# A nanobody at the strands and loops of a thioesterase

The binder covered a patch of β-strand and two neighbouring loops on a thioesterase from an unclassified member of the Opitutaceae. Small hydrophobic side chains made up much of this surface, with arginines along its margins. The binder was a nanobody (VHH) of 119 residues. All structures here were computed, so every effect on binding is a prediction and none is a measurement.

Target sequence: MDVNRHANNIVYLRWVQDAAISHWRAAVDRATADAIAWVVARHEIDYKKPAFAGDVLVVRTWVEAMSAVTSERHCAIFRESDGQLLAQVRTVWCAVNPATGRPRRLPAGLDGTFVKVTSG

Starting nanobody: EVQLVESGGGVVQPGGSLRLSCAASGSLDNIEVMAWYRQAPGKQRELVALITKGGNTYSADSVKGRFTISRVNAKDTVYLQMNSLRPEDTALYYCYMLEDLGYGTKEYWGQGTLVTVSS

Computed backbone of the complex, before any changes:
């Protein structure tokens, strides 16, 4: 939060990252999770409405499209109390081997929608 | 058999610029990722930058803001524009491409082009 009691851009990115990590860990086993690192190839965010301290947020995230090694992930962030859309986010991730940095094939199971509820 | 051919390496003063290019010697279908890696003497090969088929890019923190990767899909060609070069950028630079075959992927590596940054 900044001095104006509004969530700033860094806070939105943290919520997006937390929701993406949660979805990823729910979608794959531990061995797969340890074998893949992610690099962000693109990050776009549209701010619709401010979030304020104390807001309860619903983060809906899903994978919109996949290639052999990339995932286009979308997030929509809503305020629980009134259902308002606060932000929309598009992130392109590339899966890499953590030891070598070489791209590697994506696992199955990333195509579902994940919902995370969190407090501002 | 398809080969990746790098060019553009050389010797440059600190603060200078170089542009690396790399092209496939034949036609590759569906190149999902093109990238540049580098290896300095005594170091492991490291990812410098990558670019996806859709044009989205990643650069390592050590080169972010100084190096720009780009690709021309119709020509199976990738470029690395290197600005504000520093002595620590001295390395052998390798071109990399990843082809999606549907049933799996295939990696292609160039033989490397040397970049030396020295006064």

Residues are numbered sequentially along each chain, without an antibody numbering scheme. At the start, the nanobody's CDR2 lay against the target's strands around Val39, Ala41 and Val92. CDR1 and CDR3 met the target loop from Ser67 to Val69 and, along with framework residues, the loop containing Arg102 and Pro103. In each round, a script made substitutions in the best design so far, called the parent, and the variant was compared with it.

## 1. E32Y and G104D

Substituting E32Y in CDR1 and G104D in CDR3 gave a large predicted loss. The binder's Glu32 had hydrogen-bonded to target Ser67 and rested against Ala68, while its Gly104 had only grazed target Arg105. The variant could not be placed reliably on the target. A tyrosine ring may have been too bulky beside Ser67, but the two effects could not be separated.

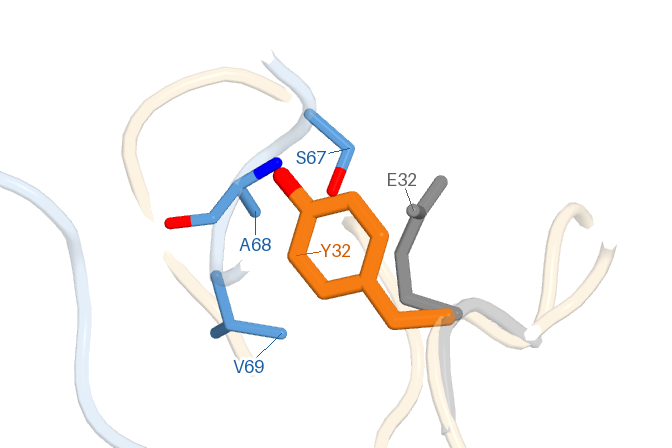
E32Y laid onto the parent's pose near target Ser67, Ala68 and Val69, with the old side chain gray, the new one orange and target residues blue. The close-ups each come from a single predicted structure, whose polar contacts are dashed; only those that persist from model to model count as bonds in the text.

## 2. L50W and E107L

With L50W in CDR2 and E107L in CDR3, predicted binding was much weaker. The binder's Leu50 had lightly touched target Val39 and Cys94, and its Glu107 had formed a salt bridge with target Arg102. No dependable pose emerged. Leucine cannot pair with a charge, and tryptophan may have needed more room than position 50 offered.

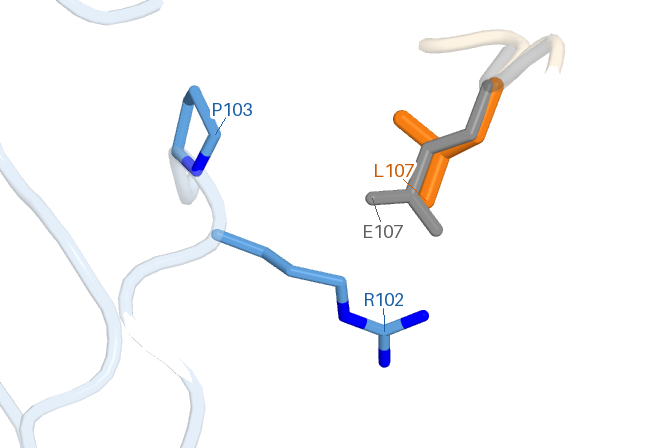
E107L overlaid on the parent's pose, with target Arg102 and Pro103.

## 3. Y103L and G104K

The CDR3 pair Y103L and G104K reduced predicted binding. The binder's Tyr103 had made no lasting contact, and its Gly104 sat at the edge of target Arg105. Lysine near that arginine could have been repelled, although the variant's placement was too uncertain to show it. The starting design remained the parent.

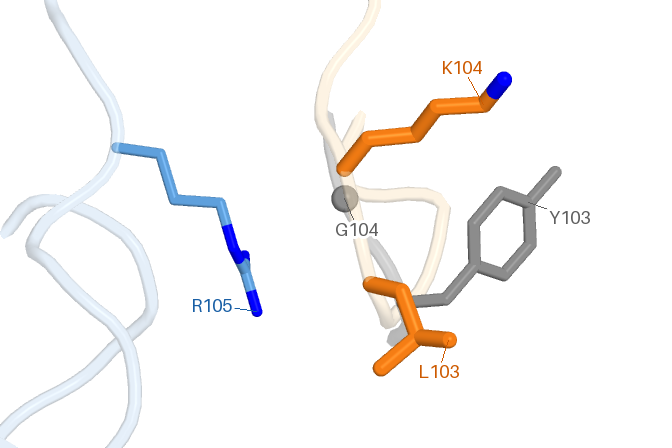
G104K and Y103L, shown with target Arg105.

## 4. E32D and Y103D

E32D in CDR1 and Y103D in CDR3 brought a predicted gain, and both were carried forward. The binder's Asp32 kept the hydrogen bond to target Ser67 and, in place of packing against Ala68, bonded to the backbone of Ala68 and Val69. Aspartate is one methylene shorter than glutamate, which apparently positioned its carboxylate well for the loop's amide groups.

The binder's Asp103 made a backbone hydrogen bond to target Arg105, while its Val33 lost contact with target Pro103. Either substitution, or both, could have supplied the gain.

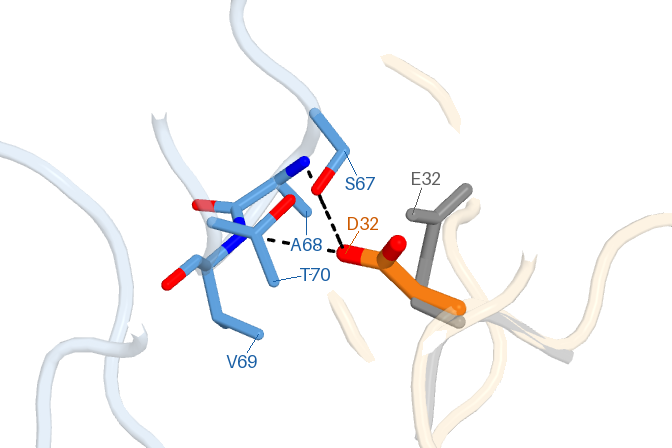
E32D beside target Ser67, Ala68, Val69 and Thr70.

## 5. L98I and E107W

A variant with L98I and E107W, both in CDR3, was expected to be a far weaker binder. In the parent, Leu98 lay against target Val69 and Glu107 paired with target Arg102. The variant had no trustworthy pose. Tryptophan removed the charge that complemented the arginine, and isoleucine, which branches closer to the backbone than leucine, may also have fitted poorly.

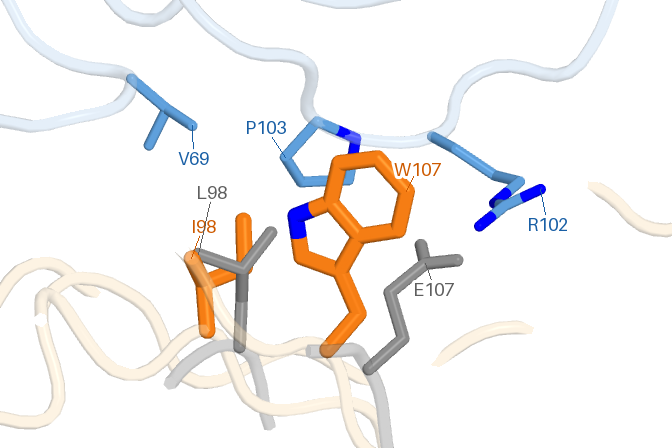
E107W and L98I with target Val69, Arg102 and Pro103.

## 6. T57W and G104E

Predicted binding was improved by T57W in CDR2 together with G104E in CDR3, and this variant became the parent. Binder position 57 kept its backbone-to-backbone hydrogen bond with target Ala41, and the new ring found no evident partner. The binder's Glu104 and Gly102 gained backbone hydrogen bonds to target Arg105, and its Val33 returned to target Pro103.

An acidic CDR3 plausibly suited the nearby arginine. No new salt bridge appeared, however, and aspartate at 104 had been part of a predicted loss in round 1, so charge alone was an uncertain explanation.

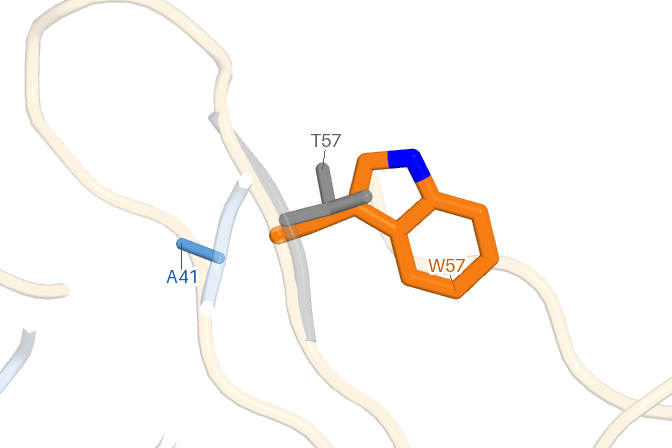
T57W next to target Ala41.

## 7. L50F and K106Y

Combining L50F in CDR2 with K106Y in CDR3 produced a large predicted loss. The binder's Leu50 had by now settled against target Cys94, whereas its Lys106 had no persistent partner. The variant could not be positioned with confidence, leaving no contacts to show which aromatic ring, if either alone, was responsible.

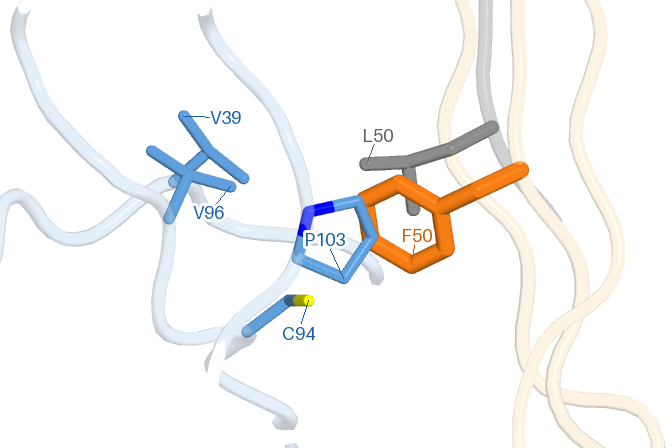
L50F among target Val39, Cys94, Val96 and Pro103.

## 8. L50F and L101E

When L50F was paired with L101E in CDR3, predicted binding was sharply reduced. The binder's Phe50 reached target Val39 and Ala41 as well as Cys94, and position 101 stayed clear of the target before and after. Elsewhere, packing was lost between binder Val33 and target Pro103, binder Tyr37 and target Gly101, and binder Asn56 and target Ala41. The ring may have improved its own fit while displacing other residues, though an indirect effect of Glu101 was also possible.

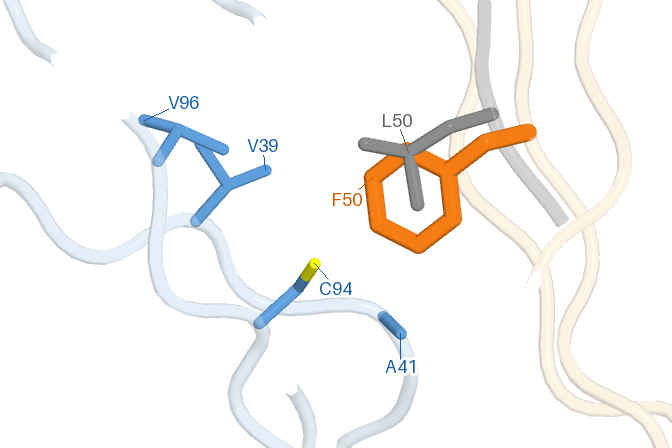
L50F with target Val39, Ala41, Cys94 and Val96.

## 9. V33F and L50F

V33F in CDR1 with L50F in CDR2 was expected to be a stronger binder, and both substitutions entered the parent. Where the binder's Val33 had touched only target Pro103, Phe33 also covered Val69 and Cys94. Phe50 again spread over target Val39, Ala41 and Cys94. The backbone bond between binder Trp57 and target Ala41 was lost.

The rings met the same hydrophobic patch at Cys94. Since L50F had accompanied predicted losses when position 33 was valine, Phe33 may have completed a surface that Phe50 could not fill alone. The other substitutions in those rounds left this an inference.

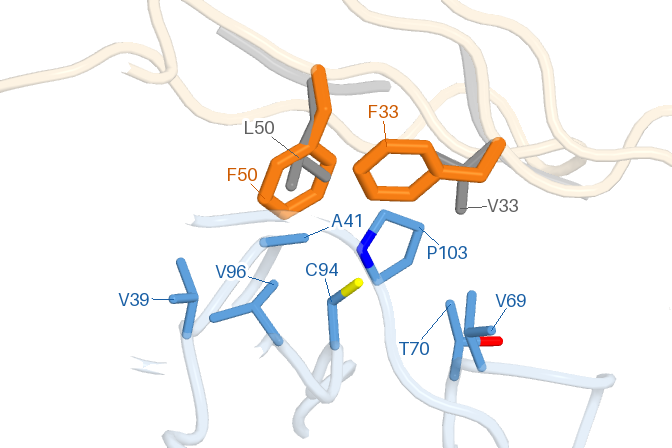
V33F and L50F with target Val39, Ala41, Val69, Thr70, Cys94, Val96 and Pro103.

## 10. N56F and T105Y

N56F in CDR2 and T105Y in CDR3 left predicted binding far weaker. The binder's Asn56 had lain against target Ala41, Arg42 and Val92; Phe56 exchanged Ala41 for Met66. Its Tyr105 leaned on target Arg105, which Thr105 had only brushed. Meanwhile, binder Asp100 left target Ala68, and binder Gly102 lost its bond to Arg105. The added bulk may have shifted CDR3 out of place.

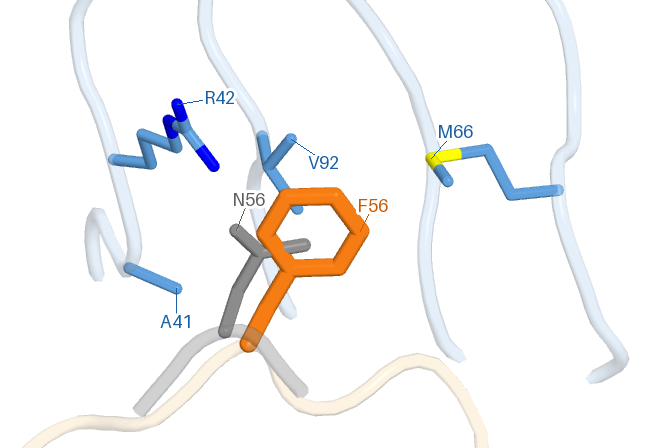
N56F near target Ala41, Arg42, Met66 and Val92.

## 11. D100N and T105I

The CDR3 substitutions D100N and T105I led to a predicted loss. The binder's Asn100 rested on target Ala68 as aspartate had, and its Ile105, like threonine, scarcely reached target Ala68 and Arg105. Binder Asp32 did lose its bond to the backbone of target Val69. That change, or the removal of negative charge near a basic surface, may have contributed; the local contacts explained little.

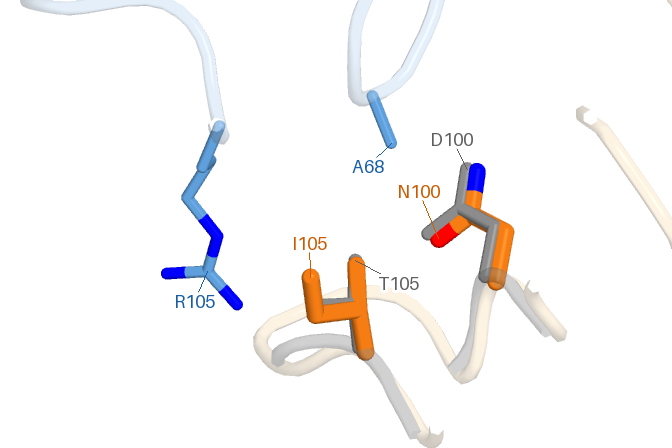
D100N and T105I beside target Ala68 and Arg105.

## 12. D32T and D103G

With D32T in CDR1 and D103G in CDR3, the design was expected to bind much more weakly. The binder's Thr32 merely grazed target Ser67, giving up the hydrogen bonds of Asp32. Its Gly103 made a backbone bond to target Arg105, from which Asp103 had drifted, but its Gly102 lost one. Binder Leu98 and Asp100 also came away from target Val69 and Ala68. Threonine's hydroxyl seemed a poor replacement for a carboxylate at this loop.

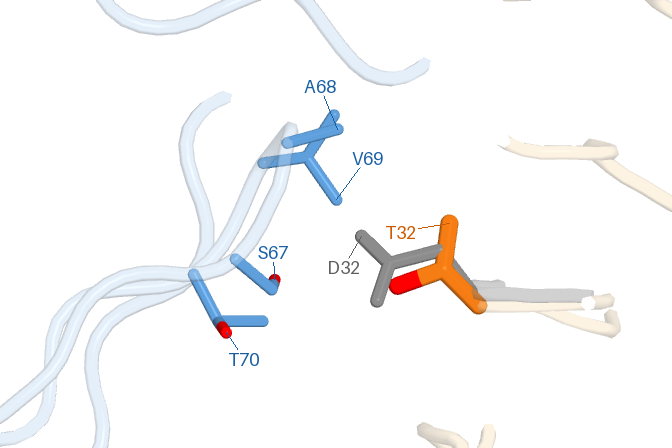
D32T with target Ser67, Ala68, Val69 and Thr70.

## 13. D32E and F33V

D32E and F33V restored the original CDR1 residues, and the result was a large predicted loss. The binder's Glu32 touched target Ala68 without hydrogen-bonding to the loop. Its Val33 reached target Val69 and Pro103 but fell short of Cys94. Binder Tyr37, Asn56 and Leu98 lost their packing against target Gly101, Ala41 and Val69, respectively. The Tyr37 and Asn56 losses echoed round 8, consistent with Phe50 needing a larger neighbour at 33.

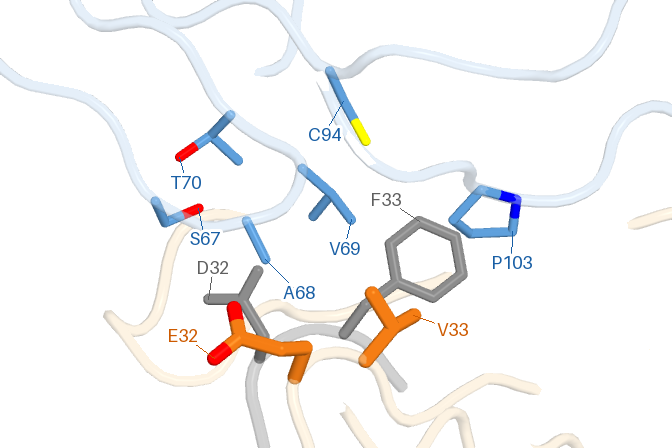
D32E and F33V with target Ser67, Ala68, Val69, Thr70, Cys94 and Pro103.

## 14. D32L and Y58I

Predicted binding was greatly reduced by D32L in CDR1 and Y58I in CDR2. The binder's Leu32 traded hydrogen bonds for packing against target Val69 and Arg105. Its Ile58 added target Val40, Ala41 and Cys94 to the Val39 contact of Tyr58, and binder Phe50, Thr52 and Asp100 also gained packing. However, binder Phe33 left target Cys94, and binder Tyr37 lost both its hydrogen bond and its packing at target Gly101. Wider nonpolar contact apparently did not make up for the missing polar anchors.

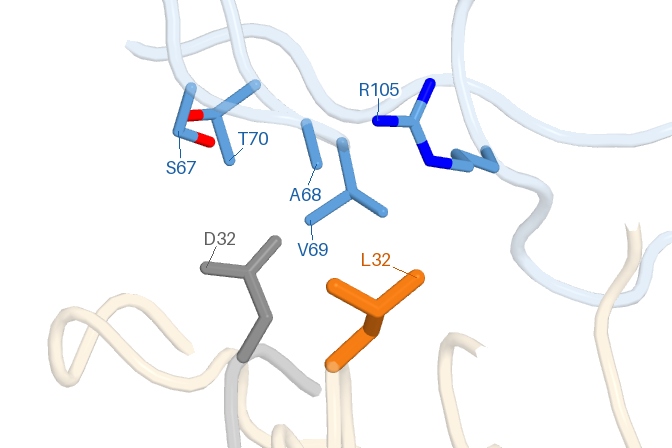
D32L near target Ser67, Ala68, Val69, Thr70 and Arg105.

## 15. T52I and N56D

After T52I and N56D in CDR2, predicted binding was essentially unchanged, and the parent was kept. The binder's Ile52 lay on target Thr70 just as threonine had. Its Asp56 formed a salt bridge with target Arg42 and still touched Ala41, but no longer Val92. The cost of stripping water from the charges, together with the lost packing, may have offset the new pairing.

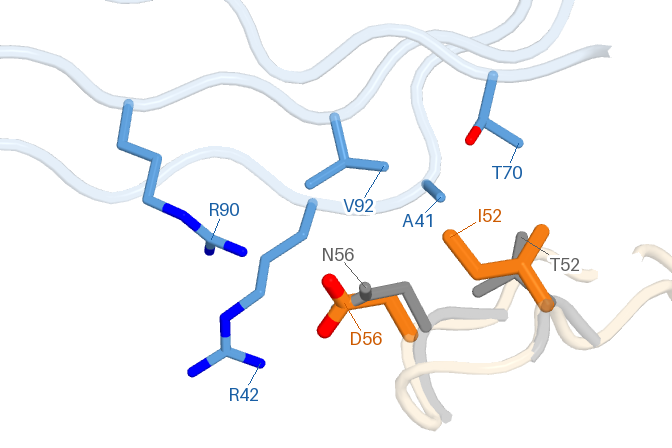
N56D and T52I with target Ala41, Arg42, Thr70, Arg90 and Val92.

## 16. F33W and E107Q

F33W in CDR1 and E107Q in CDR3 gave much weaker predicted binding. The binder's Trp33 kept the contacts of phenylalanine and extended to target Val96. Its Gln107 made a hydrogen bond to target Arg102 in place of the salt bridge. Glutamine preserves glutamate's shape without its charge, which suggested that the charge mattered, though crowding by tryptophan could not be excluded.

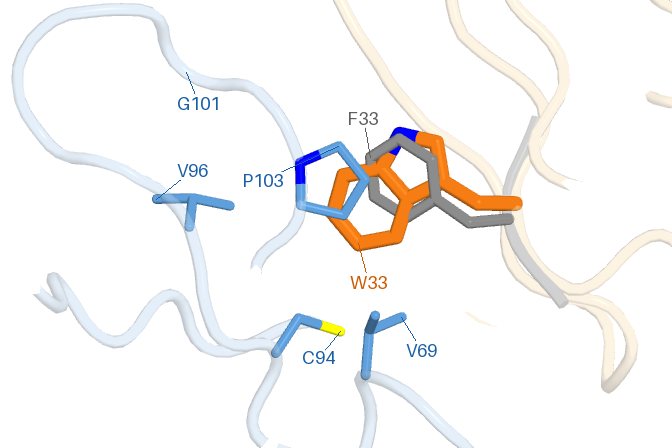
F33W among target Val69, Cys94, Val96, Gly101 and Pro103.

## 17. D32W and F33L

A large predicted loss followed D32W and F33L in CDR1. The binder's Asp32 had bonded to the target's Ser67 loop, and its Phe33 had spanned target Val69, Cys94 and Pro103. No reliable pose was found for the variant. Tryptophan could not accept hydrogen bonds as the carboxylate had, and leucine probably covered less of the hydrophobic patch.

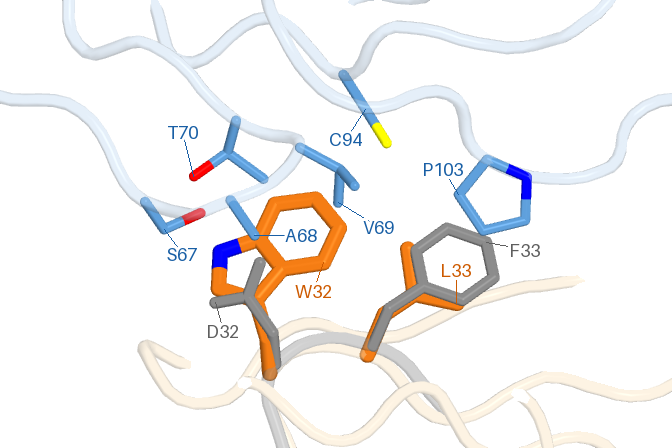
D32W and F33L laid onto the parent's pose, with target Ser67, Ala68, Val69, Thr70, Cys94 and Pro103.

## What the target favored

The best design came from round 9 and carried E32D, V33F, L50F, T57W, Y103D and G104E. Its predicted binding was far stronger than that of the starting nanobody, with moderate confidence in the modelled interface.

Final nanobody: EVQLVESGGGVVQPGGSLRLSCAASGSLDNIDFMAWYRQAPGKQRELVAFITKGGNWYSADSVKGRFTISRVNAKDTVYLQMNSLRPEDTALYYCYMLEDLGDETKEYWGQGTLVTVSS

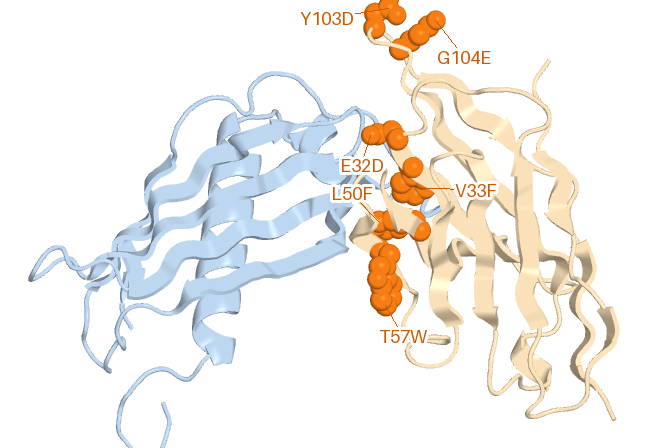
The final complex, with the target pale blue, the binder pale orange and side chains that differ from the start as orange spheres.

The predictions favored a hydrophobic centre held between polar anchors. At the centre, phenylalanines at binder positions 33 and 50 together covered target Val39, Ala41, Val69, Cys94 and Pro103. One anchor was the short carboxylate of binder Asp32, bonded to the target loop from Ser67 to Val69. The other was binder Glu107, paired with target Arg102, alongside the bond from binder Tyr37 to the backbone of target Gly101.

Binder Thr52, Asn56, Tyr58, Tyr96, Leu98, Asp100 and Trp109 supplied the surrounding packing, and the backbone of binder Gly102 bonded to target Arg105. Acidic residues at binder positions 103 and 104 accompanied predicted gains but, like Trp57, kept no firm contact in the final model.

Because substitutions came in pairs, these preferences remained inferences. The predictions argued against replacing Asp32, removing the charge at 107, using Phe50 without Phe33, and placing tryptophan at 33 or 50. They also disfavored extra packing whenever it came at the expense of the polar anchors.